# Reshaping a minibinder against a STAS-domain protein

The starting design is a helical minibinder of 64 residues that lays its first and third helices against a putative NTP binding protein with a STAS domain, from Spiribacter salinus. Every structure and every shift in binding described here comes from computation, and none has been checked by experiment.

Target: MTANDPAPVLSGEAPGELALAGSLRFADVTGLLETLPVGAGAYQVDLSGLGAVDSAGVALILEWRLRLEAAGGTLTITNPPQRLVRLAGIGGVAKLLGLKTNEWGTADA

Starting design: SEEEAMEAIRAAFYDGRSLLPPGKPVTDEDIAKVQKALAEQPPGSARAMLLRDMIESLKEKKNQ

Folding the sequences together gives this model.
């Protein structure tokens, strides 16, 4: 059993393409909130490198989205871990975060 | 409603942040404050979910 997850790392350039990797639990996210350079423009944050997540991760993404929208920007999340999506759903904010499971939109041929 | 859920999650997150100033080690007193807040919440609420996760994260951090 691996007891430690790596500290979270936010990398890339804003606005544009960013990546968030490592652990996204409450003790990890309290220092991360201020690290996103907030501004106008389109931000895309890739979550494929996340390991452990909890509901504080949902709170972080929610706060980042709200801060970006207030500054005239947008936030898009890509590759969210299933646990993050489930927690957002349980918390009642999956739609707000754009983390809903797509239904079949147009049938494939 | 989703707006009510959003406000509950945000409120719990900021309350938790205010209890744990940056740069300080996690103590048993910090954990106890969050445990008290959890005991005051309806079971199954979004706030309770976040507070439970805070407690678990703080316990792991304290043991590092």
């Amino acid at each position: 059993m691996t007891a430690n997850d790596p500290a979270p790392v936010l990398s890339g350039e804003a606005p544009g393409e960013l990546a968030l990797a490592g652990s996204l639990r409450f003790a990890d996210v309290t220092g991360l909130l201020e690290t996103l350079p907030v501004g106008a423009g389109a931000y895309q944050v890739d979550l494929s490198g996340l390991g452990a997540v909890d509901s504080a991760g949902v709170a972080l993404i929610l706060e980042w989205r709200l801060r970006l929208e207030a500054a005239g920007g947008t936030l898009t999340i890509t590759n969210p871990p299933q646990r993050l999506v489930r927690l957002a759903g349980i918390g009642g904010v999956a739609k707000l975060l754009g983390l809903k499971t797509n239904e079949w939109g147009t049938a494939d041929a | 409603s989703e707006e009510e859920a959003m406000e509950a999650i945000r409120a719990a997150f900021y309350d938790g942040r205010s209890l744990l100033p940056p740069g300080k080690p996690v103590t048993d007193e910090d954990i106890a404050k969050v445990q008290k807040a959890l005991a005051e919440q309806p079971p199954g609420s979004a706030r309770a979910m976040l507070l439970r996760d805070m407690i678990e994260s703080l316990k792991e951090k304290k043991n590092q």

On helix 1, binder Met6, Ile9 and Phe13 cover a mostly nonpolar target surface that includes Val29, Ala59, Leu62, Leu66 and Val93, while binder Arg10 and Tyr14 engage target Glu63. Helix 3 runs past target Phe26 and Ser55. Substitutions always refer to the binder, and they carry forward only when a candidate replaces the running best.

## 1. E2F/F13K/A46Q

Binder Glu2 hydrogen-bonds to the backbone of target Lys95 and Leu96, binder Phe13 rests on target Phe26, Val29, Ala59 and Glu63, and binder Ala46 meets target Gly91. Against the starting design, this candidate is predicted to be a much poorer binder. No reliable pose emerges. Burying lysine in a greasy site is a plausible cost, but the three effects cannot be separated.

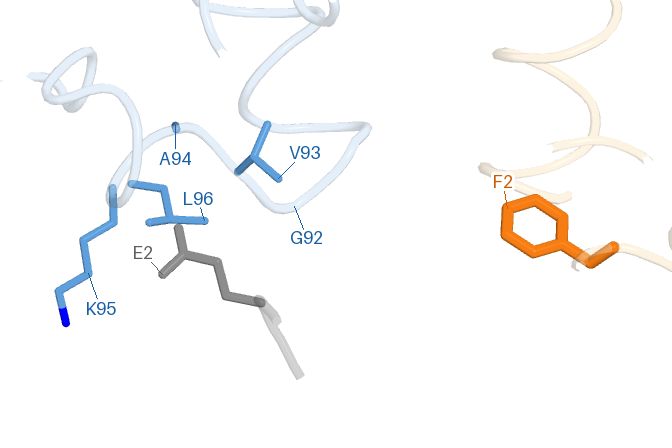
E2F, laid onto the earlier pose, near target Gly92 to Leu96, with the old side chain gray, the new one orange and target residues blue. In every panel, a dashed line is a polar contact in that particular model; some don't hold up in repeat predictions, and the text doesn't count them.

## 2. Q35E/L50M

Binder Gln35, on helix 2, makes no lasting target contact, while binder Leu50 sits against target Ser55 and Ala56. Swap in this pair and the modelled binder ends up much stronger, becoming the running best. Met50 keeps both neighbors and also reaches target Phe26, although binder Arg17 loses its salt bridge to target Glu34. A flexible, unbranched side chain may fit this spot better, but Glu35, still away from the target, could contribute indirectly.

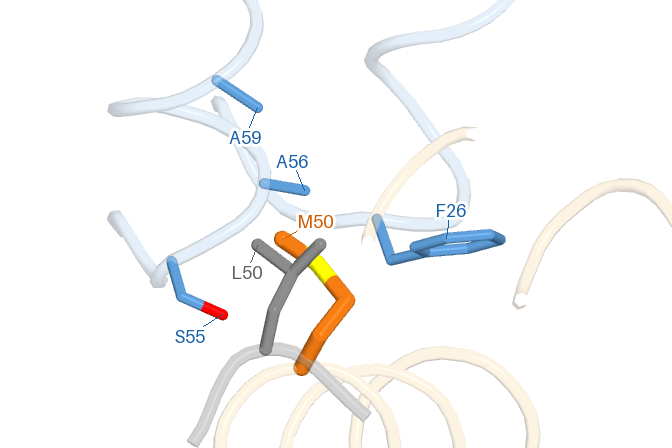
L50M beside target Phe26, Ser55, Ala56 and Ala59.

## 3. R17I/M50Y

Binder Arg17 touches target Thr30, and binder Met50 lies among target Phe26, Ser55 and Ala56. Predicted affinity after these substitutions stands far below that of the running best. Ile17 still meets Thr30, and Tyr50 even adds target Ala59, but binder Phe13 loses target Phe26 and Ala56. The rigid tyrosine may crowd its neighbor, or the arginine's charge may be missed.

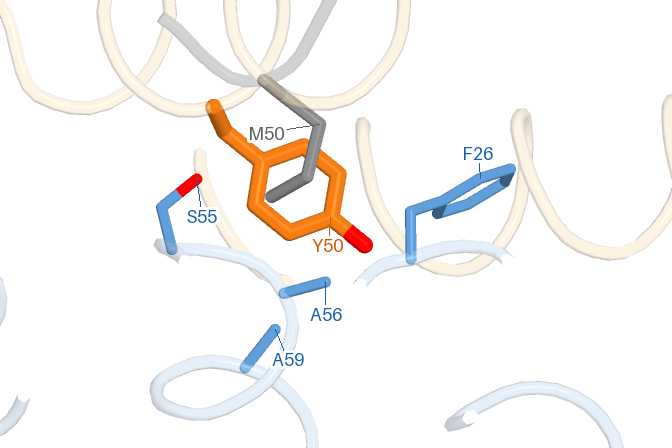
M50Y among target Phe26, Ser55, Ala56 and Ala59.

## 4. D15Y/G16W/S57A

Binder Asp15 has no regular partner, and binder Gly16 only grazes target Phe26. Binder Ser57 contacts target Arg25 and hydrogen-bonds to the backbone of target Ala27. Taken together, the substitutions appear to favor binding in the prediction, and this candidate becomes the running best.

Trp16 lies against Phe26 and hydrogen-bonds to its backbone, Ala57 gives up the serine's bond, and Tyr15 stays off the target. Binder Arg17 regains its salt bridge with target Glu34. The indole is an attractive explanation, offering both a broad face and a donor, but it arrives with two other changes.

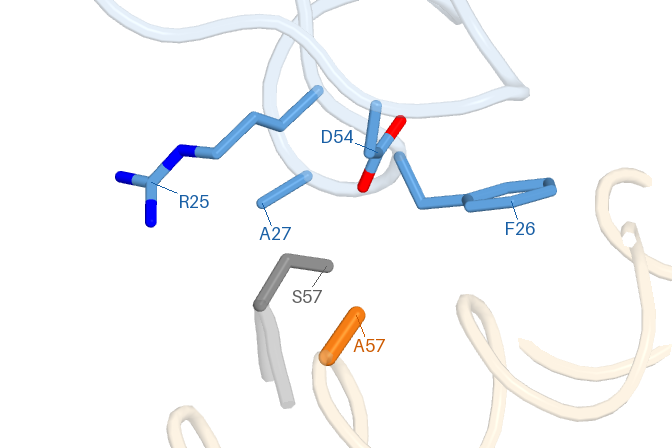
S57A near target Arg25, Phe26, Ala27 and Asp54.

## 5. E3K/I9L

Binder Glu3 holds no steady contact, whereas binder Ile9 nestles among target Ala59, Leu62, Gly91 and Val93. The model says this pair leaves the interface about as strong as before, so the running best stays. Leu9 retains Leu62 and Val93, which suggests that a similarly sized aliphatic group can do the essential job. Lys3 remains clear of the target.

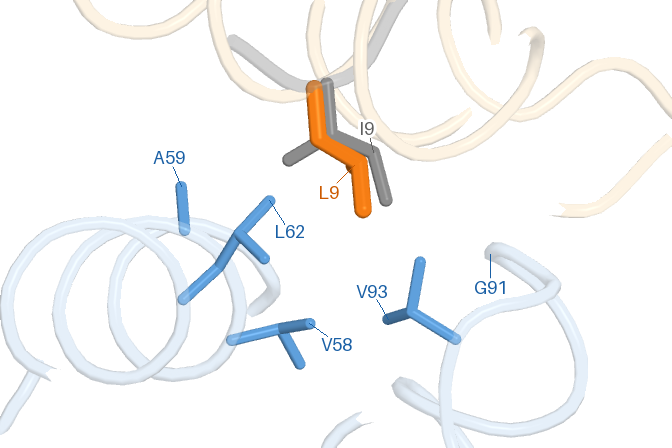
I9L with target Val58, Ala59, Leu62, Gly91 and Val93.

## 6. I9L/W16G

Binder Ile9 occupies that same nonpolar patch, and binder Trp16 supplies packing and a backbone hydrogen bond at target Phe26. Against the running best, the pair is predicted to give a poorer binder. Leu9 touches target Leu62, Gly91 and Val93, but Gly16 hardly reaches Phe26. Since leucine was just tolerated, suspicion falls on losing the indole, or on the combination.

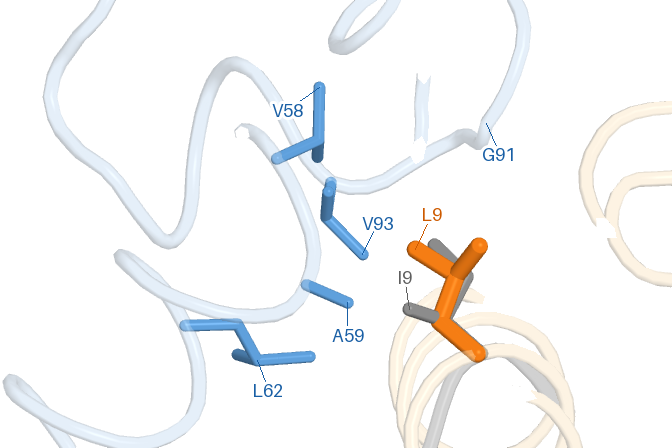
I9L against target Val58, Ala59, Leu62, Gly91 and Val93.

## 7. I9Y/W16A/D53S

Along with Ile9 by target Leu62 and Val93 and Trp16 on target Phe26, this candidate changes binder Asp53, which hydrogen-bonds to the side chain and backbone of target Ser55 while sitting near target Asp54. Swap in all three and the binder ends up far weaker in the prediction.

Tyr9 hydrogen-bonds to Ser55 but leaves Val93, and Ala16 still touches Phe26. Ser53 removes the like-charge pairing with Asp54, along with the aspartate's hydrogen bonds. Those bonds may be worth more than the repulsion costs, or tyrosine may simply be too large.

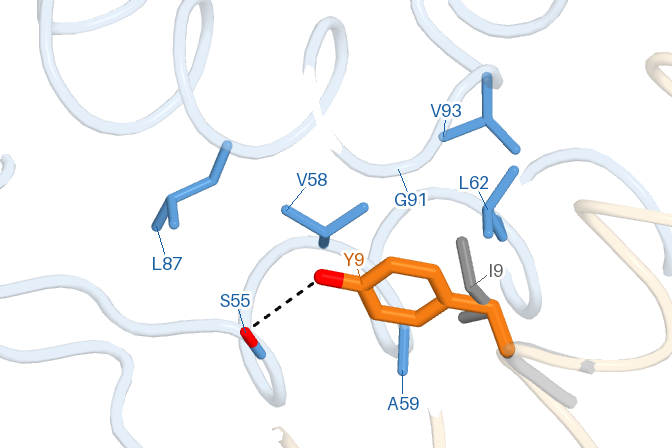
I9Y amid target Ser55, Val58, Ala59, Leu62, Leu87, Gly91 and Val93.

## 8. E3K/W16G

Binder Glu3 is off the interface, and binder Trp16 leans on target Phe26. Computed affinity after these substitutions stands roughly level with that of the running best, which is kept. Gly16 again only skims Phe26, while binder Arg17 picks up packing and a backbone hydrogen bond at target Thr30.

So the tryptophan seems dispensable here. Both I9L and W16G are tolerated alongside E3K, yet together they fare worse. Small costs may add up, or Lys3 may offset them; the contacts do not decide it.

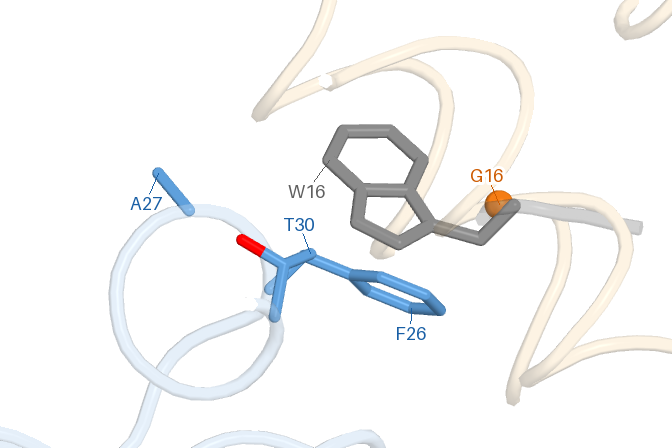
W16G beside target Phe26, Ala27 and Thr30.

## 9. E3K/I9L/P42E

Neither binder Glu3 nor the loop residue Pro42 has a steady target partner, while binder Ile9 contacts target Ala59, Leu62, Gly91 and Val93. Taken as a set, the substitutions appear binding-neutral in the model and are not carried forward. Leu9 again holds Leu62 and Val93, and Lys3 and Glu42 find no partners, so the loop change seems to add little.

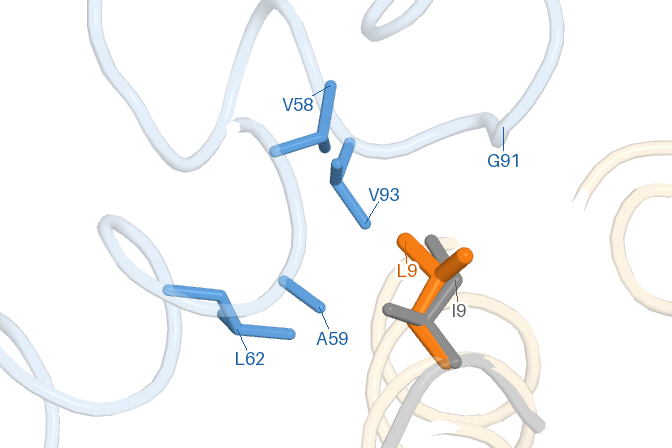
I9L near target Val58, Ala59, Leu62, Gly91 and Val93.

## 10. A5G/M54R

Binder Ala5 rests on target Gly92, and binder Met54 on target Phe26. The model says these substitutions greatly weaken the interface. Gly5 only brushes the target, and although Arg54 still meets Phe26, binder Trp16 loses its hydrogen bond there. Glycine may loosen the helix, and arginine brings charge to a site that probably prefers a nonpolar partner.

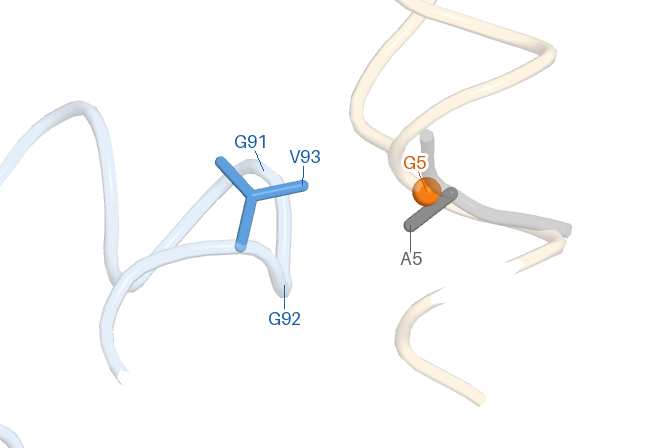
A5G next to target Gly91, Gly92 and Val93.

## 11. E2R/R10K

Binder Glu2 touches target Leu96 and hydrogen-bonds to its backbone. Binder Arg10 lies across target Leu62 and Leu66 and forms a salt bridge with target Glu63. Against the running best, this pair is predicted to leave a far poorer binder. Both new side chains make only glancing contact, and the hydrogen bond and salt bridge disappear. Lysine preserves the charge, but perhaps lacks the reach and geometry of the guanidinium group.

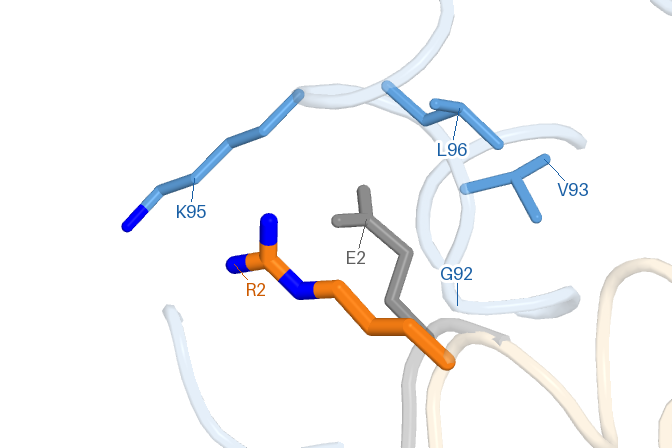
E2R near target Gly92, Val93, Lys95 and Leu96.

## 12. E40K/P42E

Binder Glu40, on helix 2, and Pro42, in the following loop, have no persistent target contacts. Swap in these substitutions and the design is expected to bind much like the running best, which stays. The new residues also remain off the interface, which probably explains the indifference.

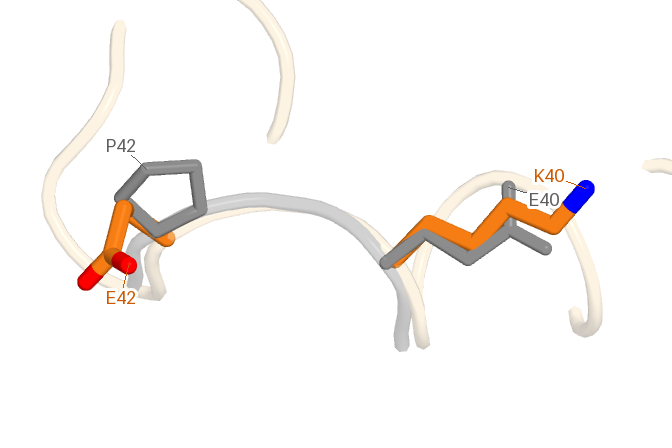
E40K and P42E, with no target residue close enough to be drawn.

## 13. E2L/F13Y/M50N

Binder Glu2 bonds to target Leu96, binder Phe13 now sits among target Val29, Leu33, Ala59 and Glu63, and binder Met50 meets target Phe26 and Ser55. Predicted affinity after these substitutions stands far below that of the running best. The model cannot place the binder with confidence. Losing a hydrogen-bond acceptor while making two packing positions more polar offers several possible causes.

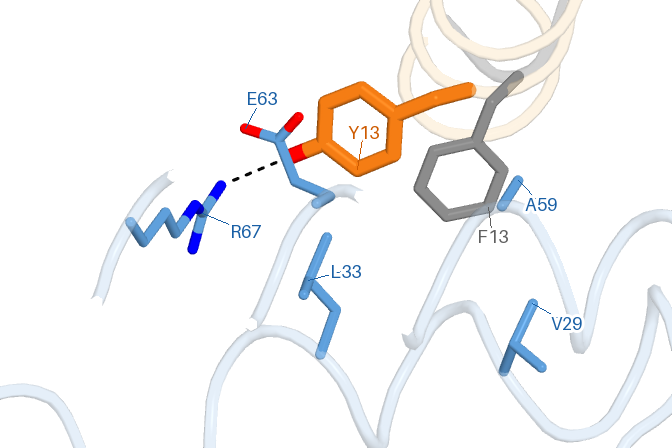
F13Y with target Val29, Leu33, Ala59, Glu63 and Arg67.

## 14. E2R/F13R

Binder Glu2 holds the backbone of target Leu96, and binder Phe13 covers the patch around target Val29 and Ala59. Taken together, the two arginines appear in the prediction to disfavor binding strongly, and no dependable pose results. Target Glu63 is nearby, but its charge probably cannot repay putting arginine on a largely nonpolar surface. E2R may share the blame.

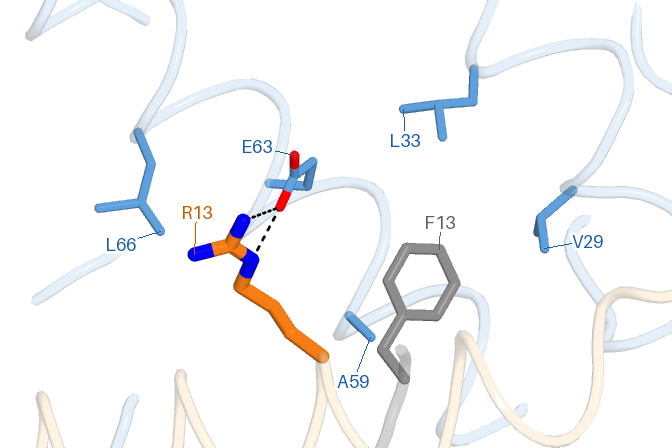
F13R among target Val29, Leu33, Ala59, Glu63 and Leu66.

## 15. A5R/M6Q

Binder Ala5 abuts target Gly92, while binder Met6 lies on target Leu62, Leu66 and Leu96. The model says this pair weakens the interface. Arg5 touches target Gly91 and Gly92, and Gln6 keeps the same leucines, but binder Glu2 lets go of Leu96. An amide is likely a poorer match for leucines than methionine is, and the bulky arginine may shift the start of the helix.

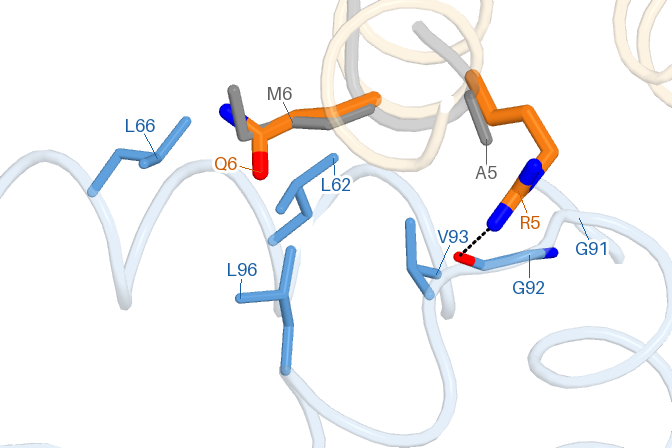
M6Q and A5R near target Leu62, Leu66, Gly91, Gly92, Val93 and Leu96.

## 16. E2Q/R10A

Binder Glu2 provides the hydrogen bond to target Leu96, and binder Arg10 the salt bridge to target Glu63. Against the running best, this candidate is predicted to be a much poorer binder, with no trustworthy pose. Alanine can replace neither the arginine's charge nor its packing on the target leucines. That seems the larger chemical loss, although Glu2 changes both times Arg10 does.

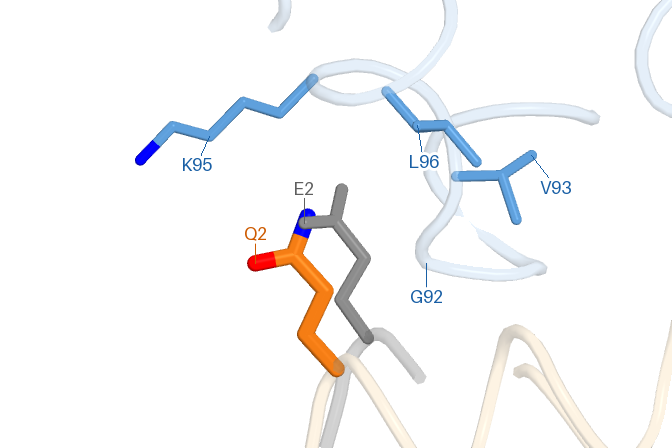
E2Q beside target Gly92, Val93, Lys95 and Leu96.

## 17. A5I/M6N/A46L

Binder Ala5 and Ala46 rest on target Gly92 and Gly91, respectively, and binder Met6 spans target Leu62, Leu66 and Leu96. Swap in these three and the modelled binder ends up weaker. Ile5 makes only marginal contact, Leu46 stays on Gly91, and Asn6 reaches just Leu62. Binder Glu2 again loses its hydrogen bond. As with glutamine, a polar residue at position 6 probably covers the leucines poorly, though the enlarged alanine sites may matter too.

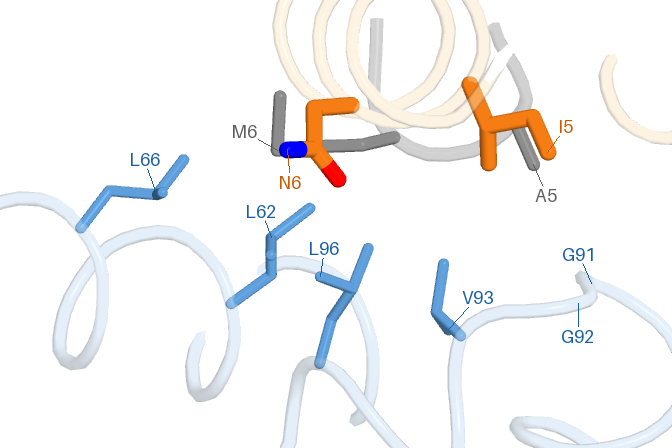
M6N and A5I near target Leu62, Leu66, Gly91, Gly92, Val93 and Leu96.

## 18. F13Y/A46D

Binder Phe13 contacts target Val29, Leu33, Ala59 and Glu63, and binder Ala46 sits against target Gly91. Computed affinity after this pair stands far below that of the running best, and the pose is unresolved. The tyrosine hydroxyl may lack room or a partner, while aspartate could be costly to bury against the target backbone.

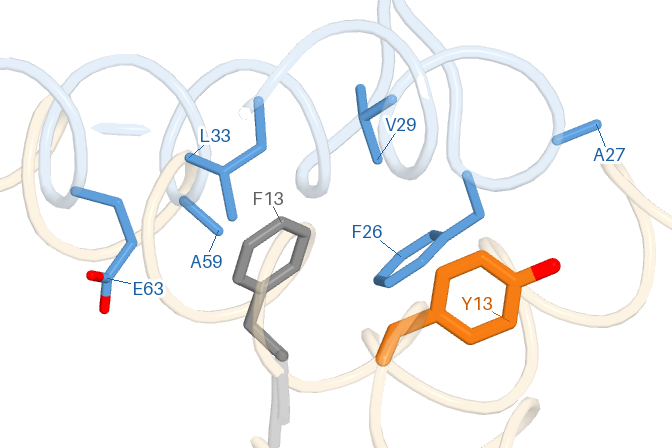
F13Y, laid onto the earlier pose, near target Phe26, Ala27, Val29, Leu33, Ala59 and Glu63.

## The final design and what the target wants

The best design overall is candidate 4, carrying D15Y/G16W/Q35E/L50M/S57A. It has a confidently modelled interface and is predicted to bind far better than the starting design.

Final design: SEEEAMEAIRAAFYYWRSLLPPGKPVTDEDIAKVEKALAEQPPGSARAMMLRDMIEALKEKKNQ

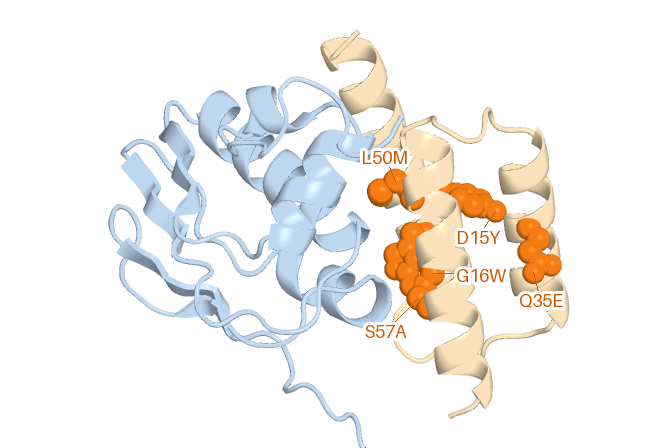
The final complex, with the target pale blue, the binder pale orange and side chains that differ from the start as orange spheres.

The predictions favor a nonpolar stripe along binder helix 1: methionine at 6 on the target leucines, isoleucine or leucine at 9, and phenylalanine at 13. Around target Phe26, they favor binder Met50 and Met54, with Trp16 possibly helpful but not essential. Alanines at binder positions 5 and 46 appear to suit the close approach to target Gly92 and Gly91.

The favored polar anchors are binder Glu2 on the backbone of target Leu96, binder Arg10 on target Glu63, and binder Asp53 on target Ser55. Binder positions 3, 40 and 42 seem to tolerate changes in charge.

The predictions argue against removing those anchors, putting charged or polar groups at 6, 13 or 54, and fitting tyrosine at 9 or 50. Because every candidate combines substitutions, these preferences remain inferences about individual residues.